Minibinder design against Sphingomonas chorismate mutase

Target sequence: MLMLPATAANAAATIDAATPIRVMHTRYEAAMSAANALDEAKLELGDSPADRQRETRYEEAMEAADAEGDALRTAIFYQVPTTWTDALILQYHITVAHGLHTPGKEPPHEAAALTTAIDTLFDFIATEVNVDHEAIGDRFKAATMRVWNRRRFRTAELEG

Starting binder: MSSSSSDIELAVYLLLMLIIDIVQLQESRRRAEDGRRYAEYSFSPEDIKDLKDEVIEILKEGRRR

Computed backbone of the complex, before any changes:
Amino acid sequence: MLMLPATAANAAATIDAATPIRVMHTRYEAAMSAANALDEAKLELGDSPADRQRETRYEEAMEAADAEGDALRTAIFYQVPTTWTDALILQYHITVAHGLHTPGKEPPHEAAALTTAIDTLFDFIATEVNVDHEAIGDRFKAATMRVWNRRRFRTAELEG
Amino acid sequence: MSSSSSDIELAVYLLLMLIIDIVQLQESRRRAEDGRRYAEYSFSPEDIKDLKDEVIEILKEGRRR
């Protein structure tokens, strides 16, 4: 929602609903939007020396925006969700993060943050639906292993 | 309560997404360890249905009726 006067009044009315995860995610989206806008602006540049220098500045600004987005995702991973919206945001970043690095080459601090986020999200879900997370934790692990084994067997057959 | 029903639907979705992410990560790590080239495989519709059904059963058992 935009920060116009009426929007600001609505935001003030919902301050108790705004959470650290939602604030960080809004900033994350702004950083990604800024990076995308710079990428599009690069398409309009020519080959002049001035345009080459402008392209370098855009690329540096894009790298800074990407770095800010990465830092915000790491910060989000260490938050505890308090609403279902928080949980959905956390899951979005978990999904994005699992594809960011070559397997086995994740920086240790990012791998630790991701593991923390997964555990925290699982605990939030179990708490919100009144399920003893220890009682279902073994079932969840078993289901994961069954799916993983089935995919591995099917993949081996297709690849021959 | 009706909010409890909505909470169950959200829980199913999130747990399903978590299982998918974990399985994809494990498969990628195994392929890297075995020296195979990267091949990304999407879950089939049957895989998604089976995962969803399993998650629903896990939550039903844990909630006790």

The structures and binding effects described here are a model's predictions, plausible perhaps, but never measured.

Round 1 makes the swaps Y13L, R29E, R36F and E61Q, and scores below the starting design, which remains the running best. Binder Arg29 has a salt bridge to target Glu106, whereas Glu29 hydrogen-bonds to target His101. Gln61 gives up a salt bridge to target Arg139, and Leu13 loses the tyrosine's contact with target Leu88. Any of these losses could contribute.

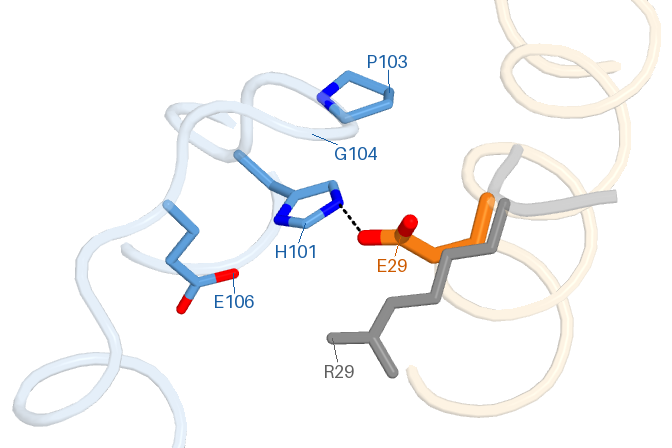
R29E near target His101, Pro103 and Glu106, with the old side chain gray, the new one orange and target residues blue. Each close-up shows one of several predicted models, with close polar atoms joined by dashes; the text goes by what most predictions agree on, which may be fewer bonds.

Round 2 tries Q26N and R31H, and the pair scores about level with the running best, so neither is kept. The shorter amide at binder position 26 still rests against target Trp148, and position 31 has no lasting target contact with either side chain.

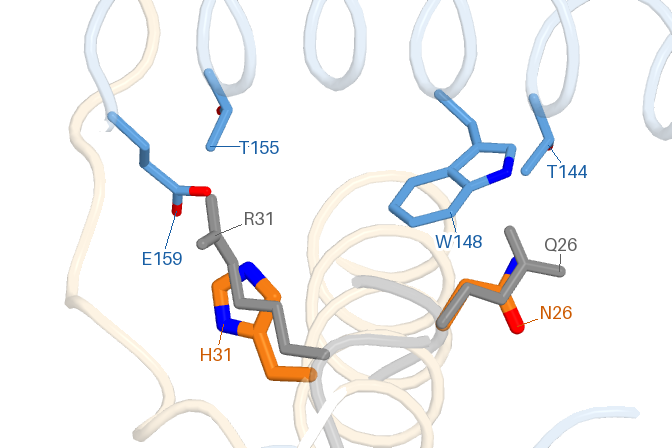
Q26N and R31H with target Thr144, Trp148, Thr155 and Glu159.

In round 3, D7Y, L10V, S28W and S42Q are together expected to hurt, and are dropped. Binder Tyr7 still lies against target Trp84 but lacks the aspartate's hydrogen bond to it. Val10 adds target Leu88 and Trp28 adds target Thr102, while binder Tyr41 loses its backbone hydrogen bond to target Arg151. The added packing may not repay the lost polar bonds.

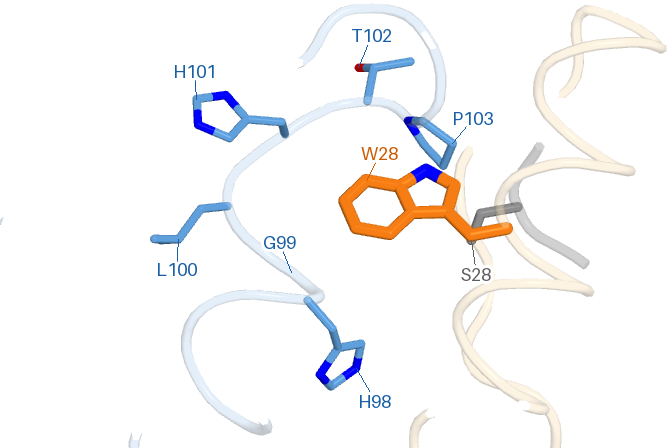
S28W beside the target stretch from His98 to Pro103.

Round 4 combines L18I, Y38D, L59Q and E61D, and is predicted to bind far more weakly. The model cannot place this variant reliably, so only the old contacts offer clues. Binder Leu18 sits among target Gln91, Ile94, Ile118, Leu121 and Phe140, a mostly hydrophobic pocket that isoleucine's earlier branching may fit poorly. Asp61 might also be too short to reach target Arg139.

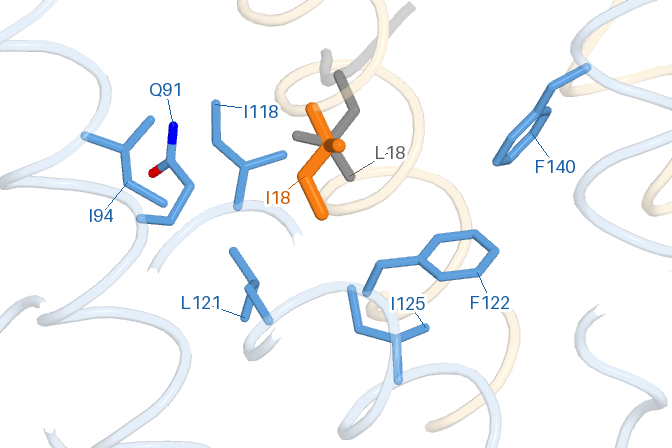
L18I among target Gln91, Ile94, Ile118, Leu121 and Phe140.

With L15R, L25E, Y41K and E61M, round 5 scores far below the running best and yields no trustworthy complex. Binder Leu15 normally nestles against target Phe122, Ile125 and Phe140, where burying a charge would probably be costly. The variant also removes Tyr41, which contacts target Thr155, and the acid that pairs with target Arg139.

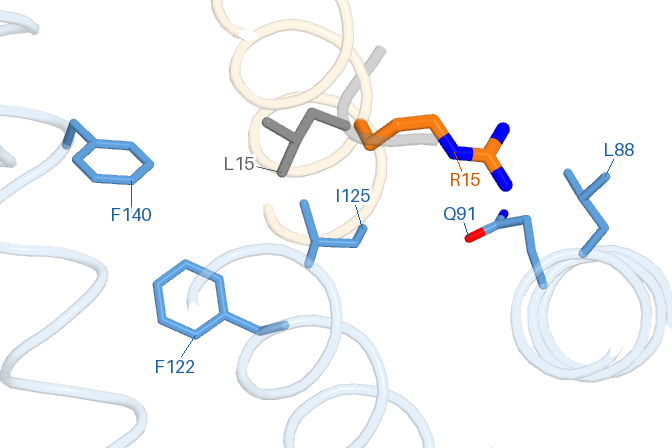
L15R with target Phe122, Ile125 and Phe140.

Round 6 brings A11V, I19E, L51F and E57D, a set expected to hurt badly. Its placement is uncertain too. I19E puts an acid where the binder meets the nonpolar ring of target Phe140. Binder Ala11 only grazes target Trp84, Ile125 and Val129, but there may be little room for anything larger.

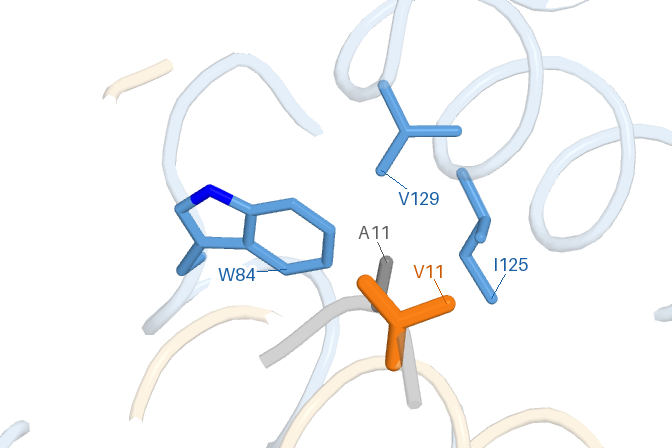
A11V near target Trp84, Ile125 and Val129.

Round 7 tests E27Q, R31Q, A32M and R36K, and is predicted to bind about as tightly as the starting design, which stays the running best. Binder Gln27 replaces a salt bridge to target Arg151 with a hydrogen bond and leans on target Trp148, while Met32 reaches target Thr102. These gains may offset losses elsewhere, including binder Asp47's salt bridge to target Arg150.

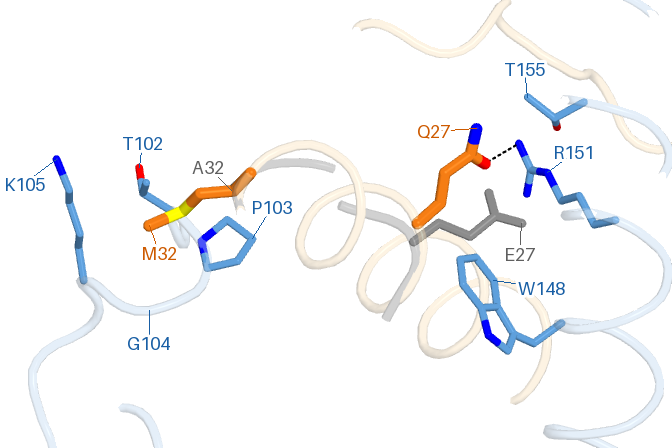
E27Q and A32M with target Thr102, Pro103, Trp148 and Arg151.

Round 8 introduces D7K, D21I, R30Q and E57R, and scores above the running best, so all four carry forward. Binder Asp7 sits near target Glu128, acid against acid. Lys7 turns that repulsion into a salt bridge and still touches target Trp84. Ile21 trades hydrogen bonds to target Gln91 and Thr95 for packing against target His98, and Gln30 stays on target Trp148. Arg57 lands near target Arg139 and Arg146, which looks unfavorable. The new charge pair and nonpolar contact are plausible sources of the gain, though no swap is tested alone.

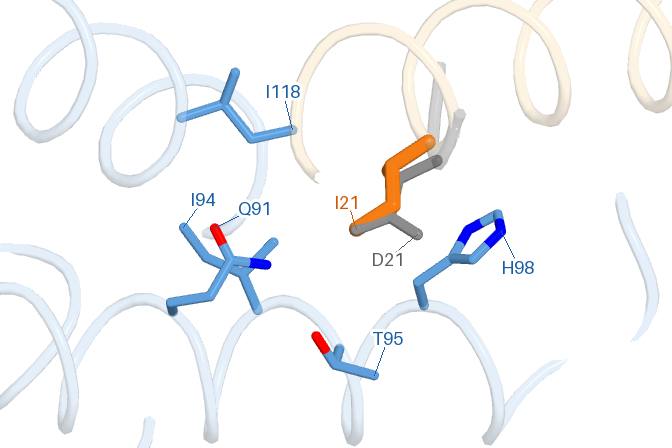
D21I with target Gln91, Ile94, Thr95 and His98.

Round 9 applies K7R, L25G, L51F and E61M, which are expected to hurt and are not kept. Binder Arg7 stays against target Trp84 but loses the salt bridge to target Glu128, so positive charge alone seems insufficient. Gly25 largely lets go of target His98, and Met61 exchanges its bridge to target Arg139 for contact with target Val131. Phe51 touches target Val147, as the leucine does.

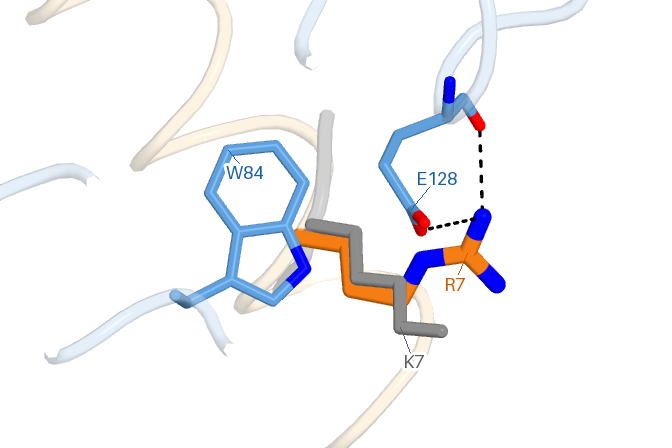
K7R beside target Trp84 and Glu128.

The swaps of round 10 are A11K, L14Y, S28M and R63M, and the variant is predicted to bind much more weakly. No dependable arrangement emerges. Lys11 would bring length and charge to the hydrophobic surface around target Ile125 and Val129. Tyr14 may be too bulky for the leucine's place among target Trp84, Gln91 and Ile125.

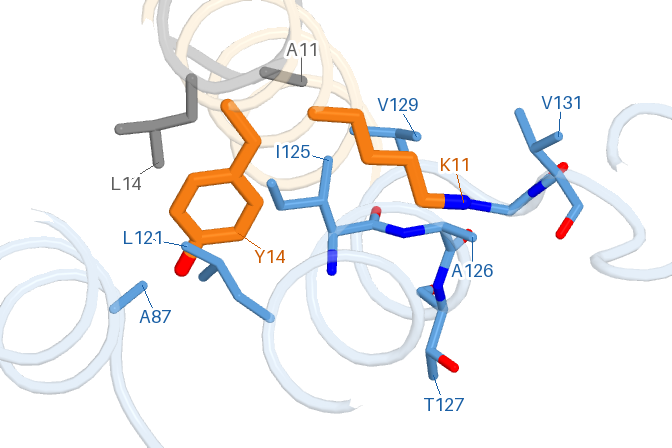
L14Y and A11K laid onto the earlier design's pose, near target Ala87, Leu121, Ile125 and Val129.

Round 11 pairs S3V with L51A, scores above the running best and replaces it. Binder Ser3 has no steady partner, whereas Val3 makes a nonpolar contact with target Val129. Ala51 keeps only a light touch on target Val147, but binder Ile19 now reaches that residue, and Leu18 meets target Phe140. The small alanine may let the first helix settle closer, or the valine may supply the gain.

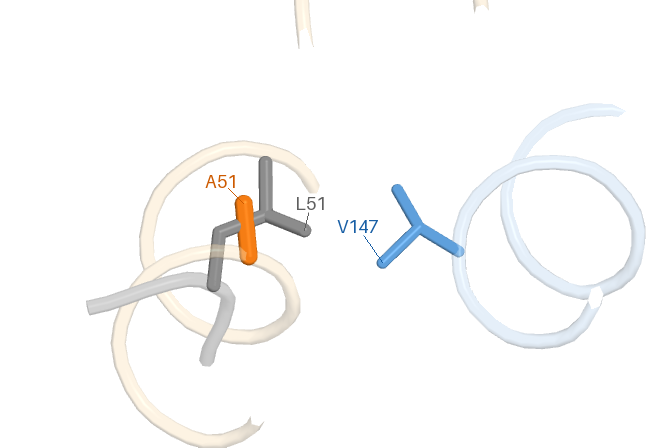
L51A next to target Val147.

In round 12, K7A, Y41I, D47E and R64P are expected to hurt severely, and the model finds no convincing way to dock the binder. Each swap alters an existing contact: binder Lys7 with target Glu128, Tyr41 with target Thr155, Leu158 and Glu159, Asp47 with target Arg151 and Arg154, and Arg64 with target Asn130. Proline also lacks the backbone NH that Arg64's hydrogen bond there may need.

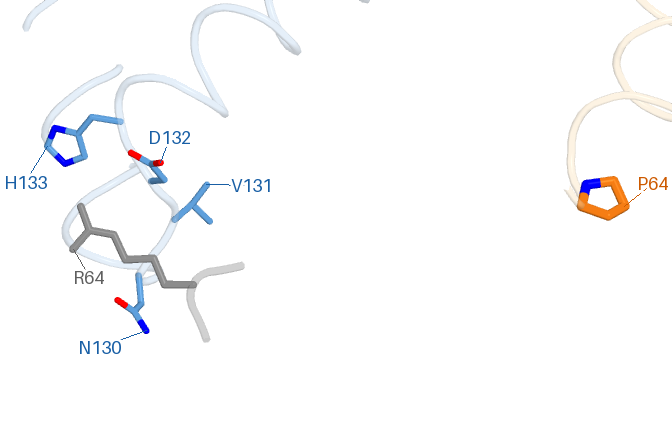
R64P laid onto the earlier design's pose, beside target Asn130, Val131, Asp132 and His133.

Round 13 makes A11L, I22H, R63L and R64D, and scores far below the running best. Binder Leu11 presses against target Trp84, Ile125 and Val129, but nearby Ile8 loses target Val129 and Leu15 loses target Phe140, as though the larger residue props the helix away. His22 keeps the isoleucine's partners, target Phe140 and Thr144, with a more polar side chain. Asp64 loses the arginine's hold on the target loop around Asn130.

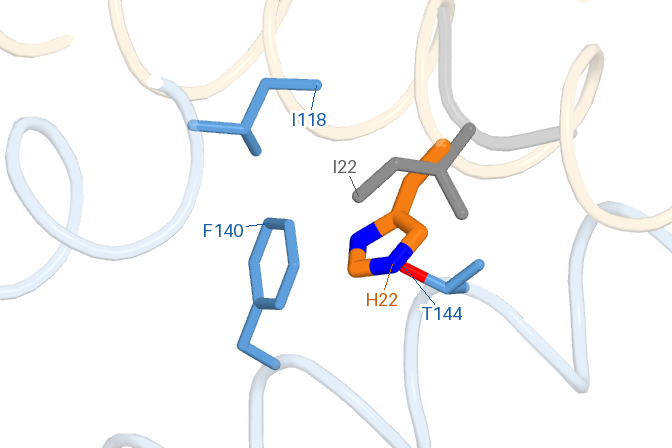
I22H with target Ile118, Phe140 and Thr144.

Round 14 tries Q26V, A39K, I58L and G62A, and is predicted to bind more tightly, making it the new running best. Binder Leu58 adds target Ile136 to the isoleucine's contacts with target Arg139 and Phe140. Gly62 has a backbone hydrogen bond to target Asp132, whereas Ala62 sets its methyl against target Val131 and Ile136. Better cover of this hydrophobic patch is a likely explanation. Val26 keeps target Trp148, and Lys39 only brushes target Glu159.

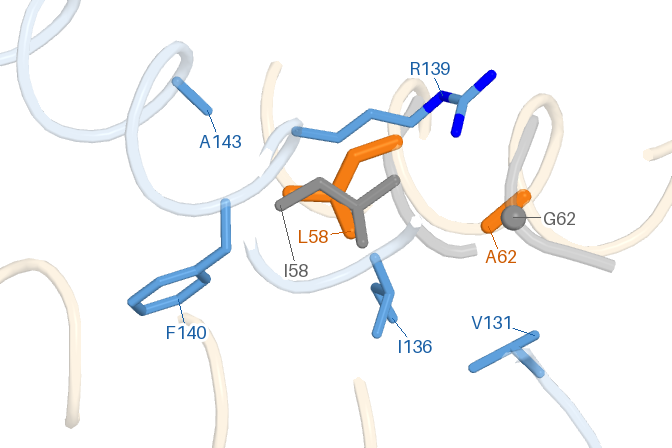
I58L and G62A with target Val131, Ile136, Arg139 and Phe140.

Round 15 combines L15K, E61A, R63I and R65K, which are expected to hurt greatly and leave the binder's position unresolved. As in round 5, a positive charge replaces binder Leu15 against target Phe122, Ile125 and Phe140. Both rounds also remove Glu61's salt bridge to target Arg139, so the two effects cannot be separated.

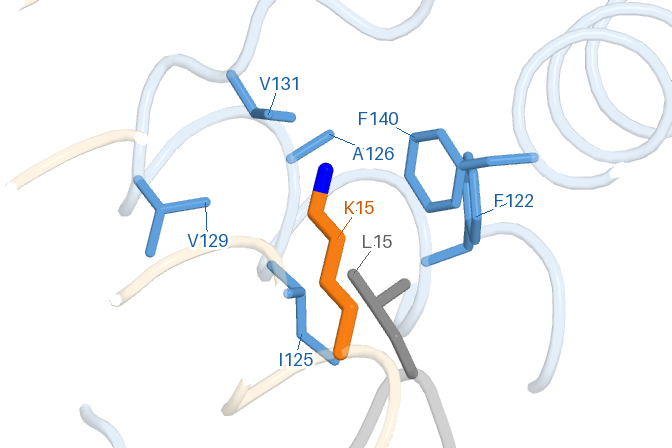
L15K among target Phe122, Ile125, Val129 and Phe140.

Round 16 makes K7A and Y41I, and scores far below the running best. Neither new residue holds a target contact, so binder position 7 loses target Trp84 and Glu128, and position 41 loses target Arg151, Thr155, Leu158 and Glu159. The binder shifts, and its Leu18 leaves target Ile118 and Leu121. This pair could account for round 12 by itself, though the share of each swap is unknown.

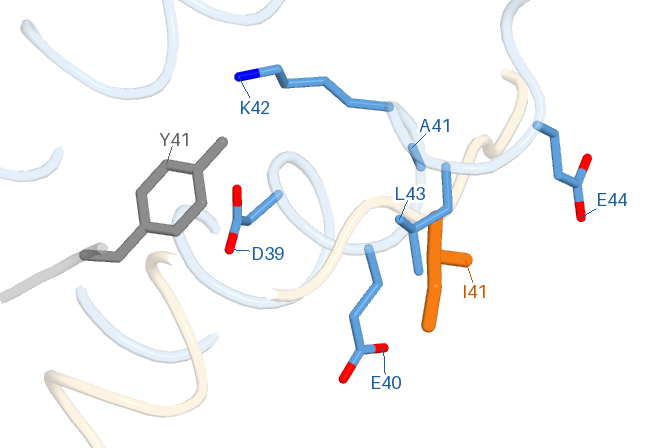
Y41I with the old binder laid onto the new pose, near target Asp39 to Glu44.

The best design overall is that of round 14, which scores far above the start and has a confidently predicted interface. It carries S3V, D7K, D21I, Q26V, R30Q, A39K, L51A, E57R, I58L and G62A.

Final binder: MSVSSSKIELAVYLLLMLIIIIVQLVESRQRAEDGRRYKEYSFSPEDIKDAKDEVIRLLKEARRR

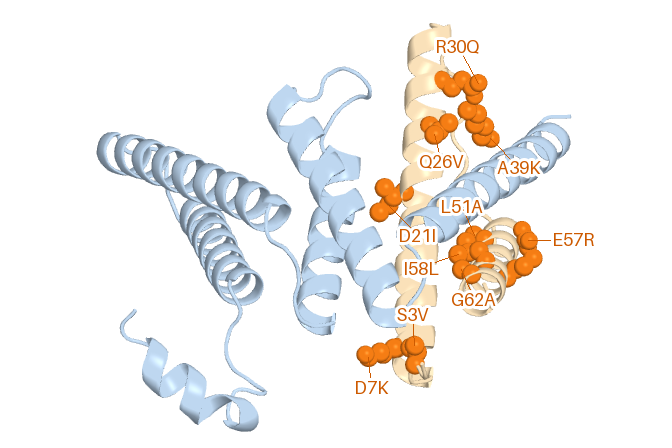
The final complex, with the target pale blue, the binder pale orange and side chains that differ from the start as orange spheres.

For this target, the predictions favor a hydrophobic face on the binder's first helix. Leu14, Leu15, Leu18, Ile19 and Ile22 cover the surface formed by target Trp84, Ile118, Leu121, Phe122, Ile125 and Phe140. Modest nonpolar residues extend it: Val3 at target Val129, Ile21 at target His98, and Leu58 and Ala62 at target Ile136. Alanine is favored at binder positions 11 and 51.

Around that core, the predictions favor complementary charges: binder Lys7 for target Glu128, Arg29 for target Glu106, and acids at 47, 50, 54 and 61 for target Arg139, Arg146, Arg150, Arg151 and Arg154. Binder Tyr41 appears to anchor the loop near target Thr155, while positions 26 and 31 seem tolerant. Since every round changes several residues, the cautions are inferences: avoid charges at binder positions 15 and 19, extra bulk at 11, reshaping Leu14 or Leu18, and giving up Lys7, Tyr41 or Glu61.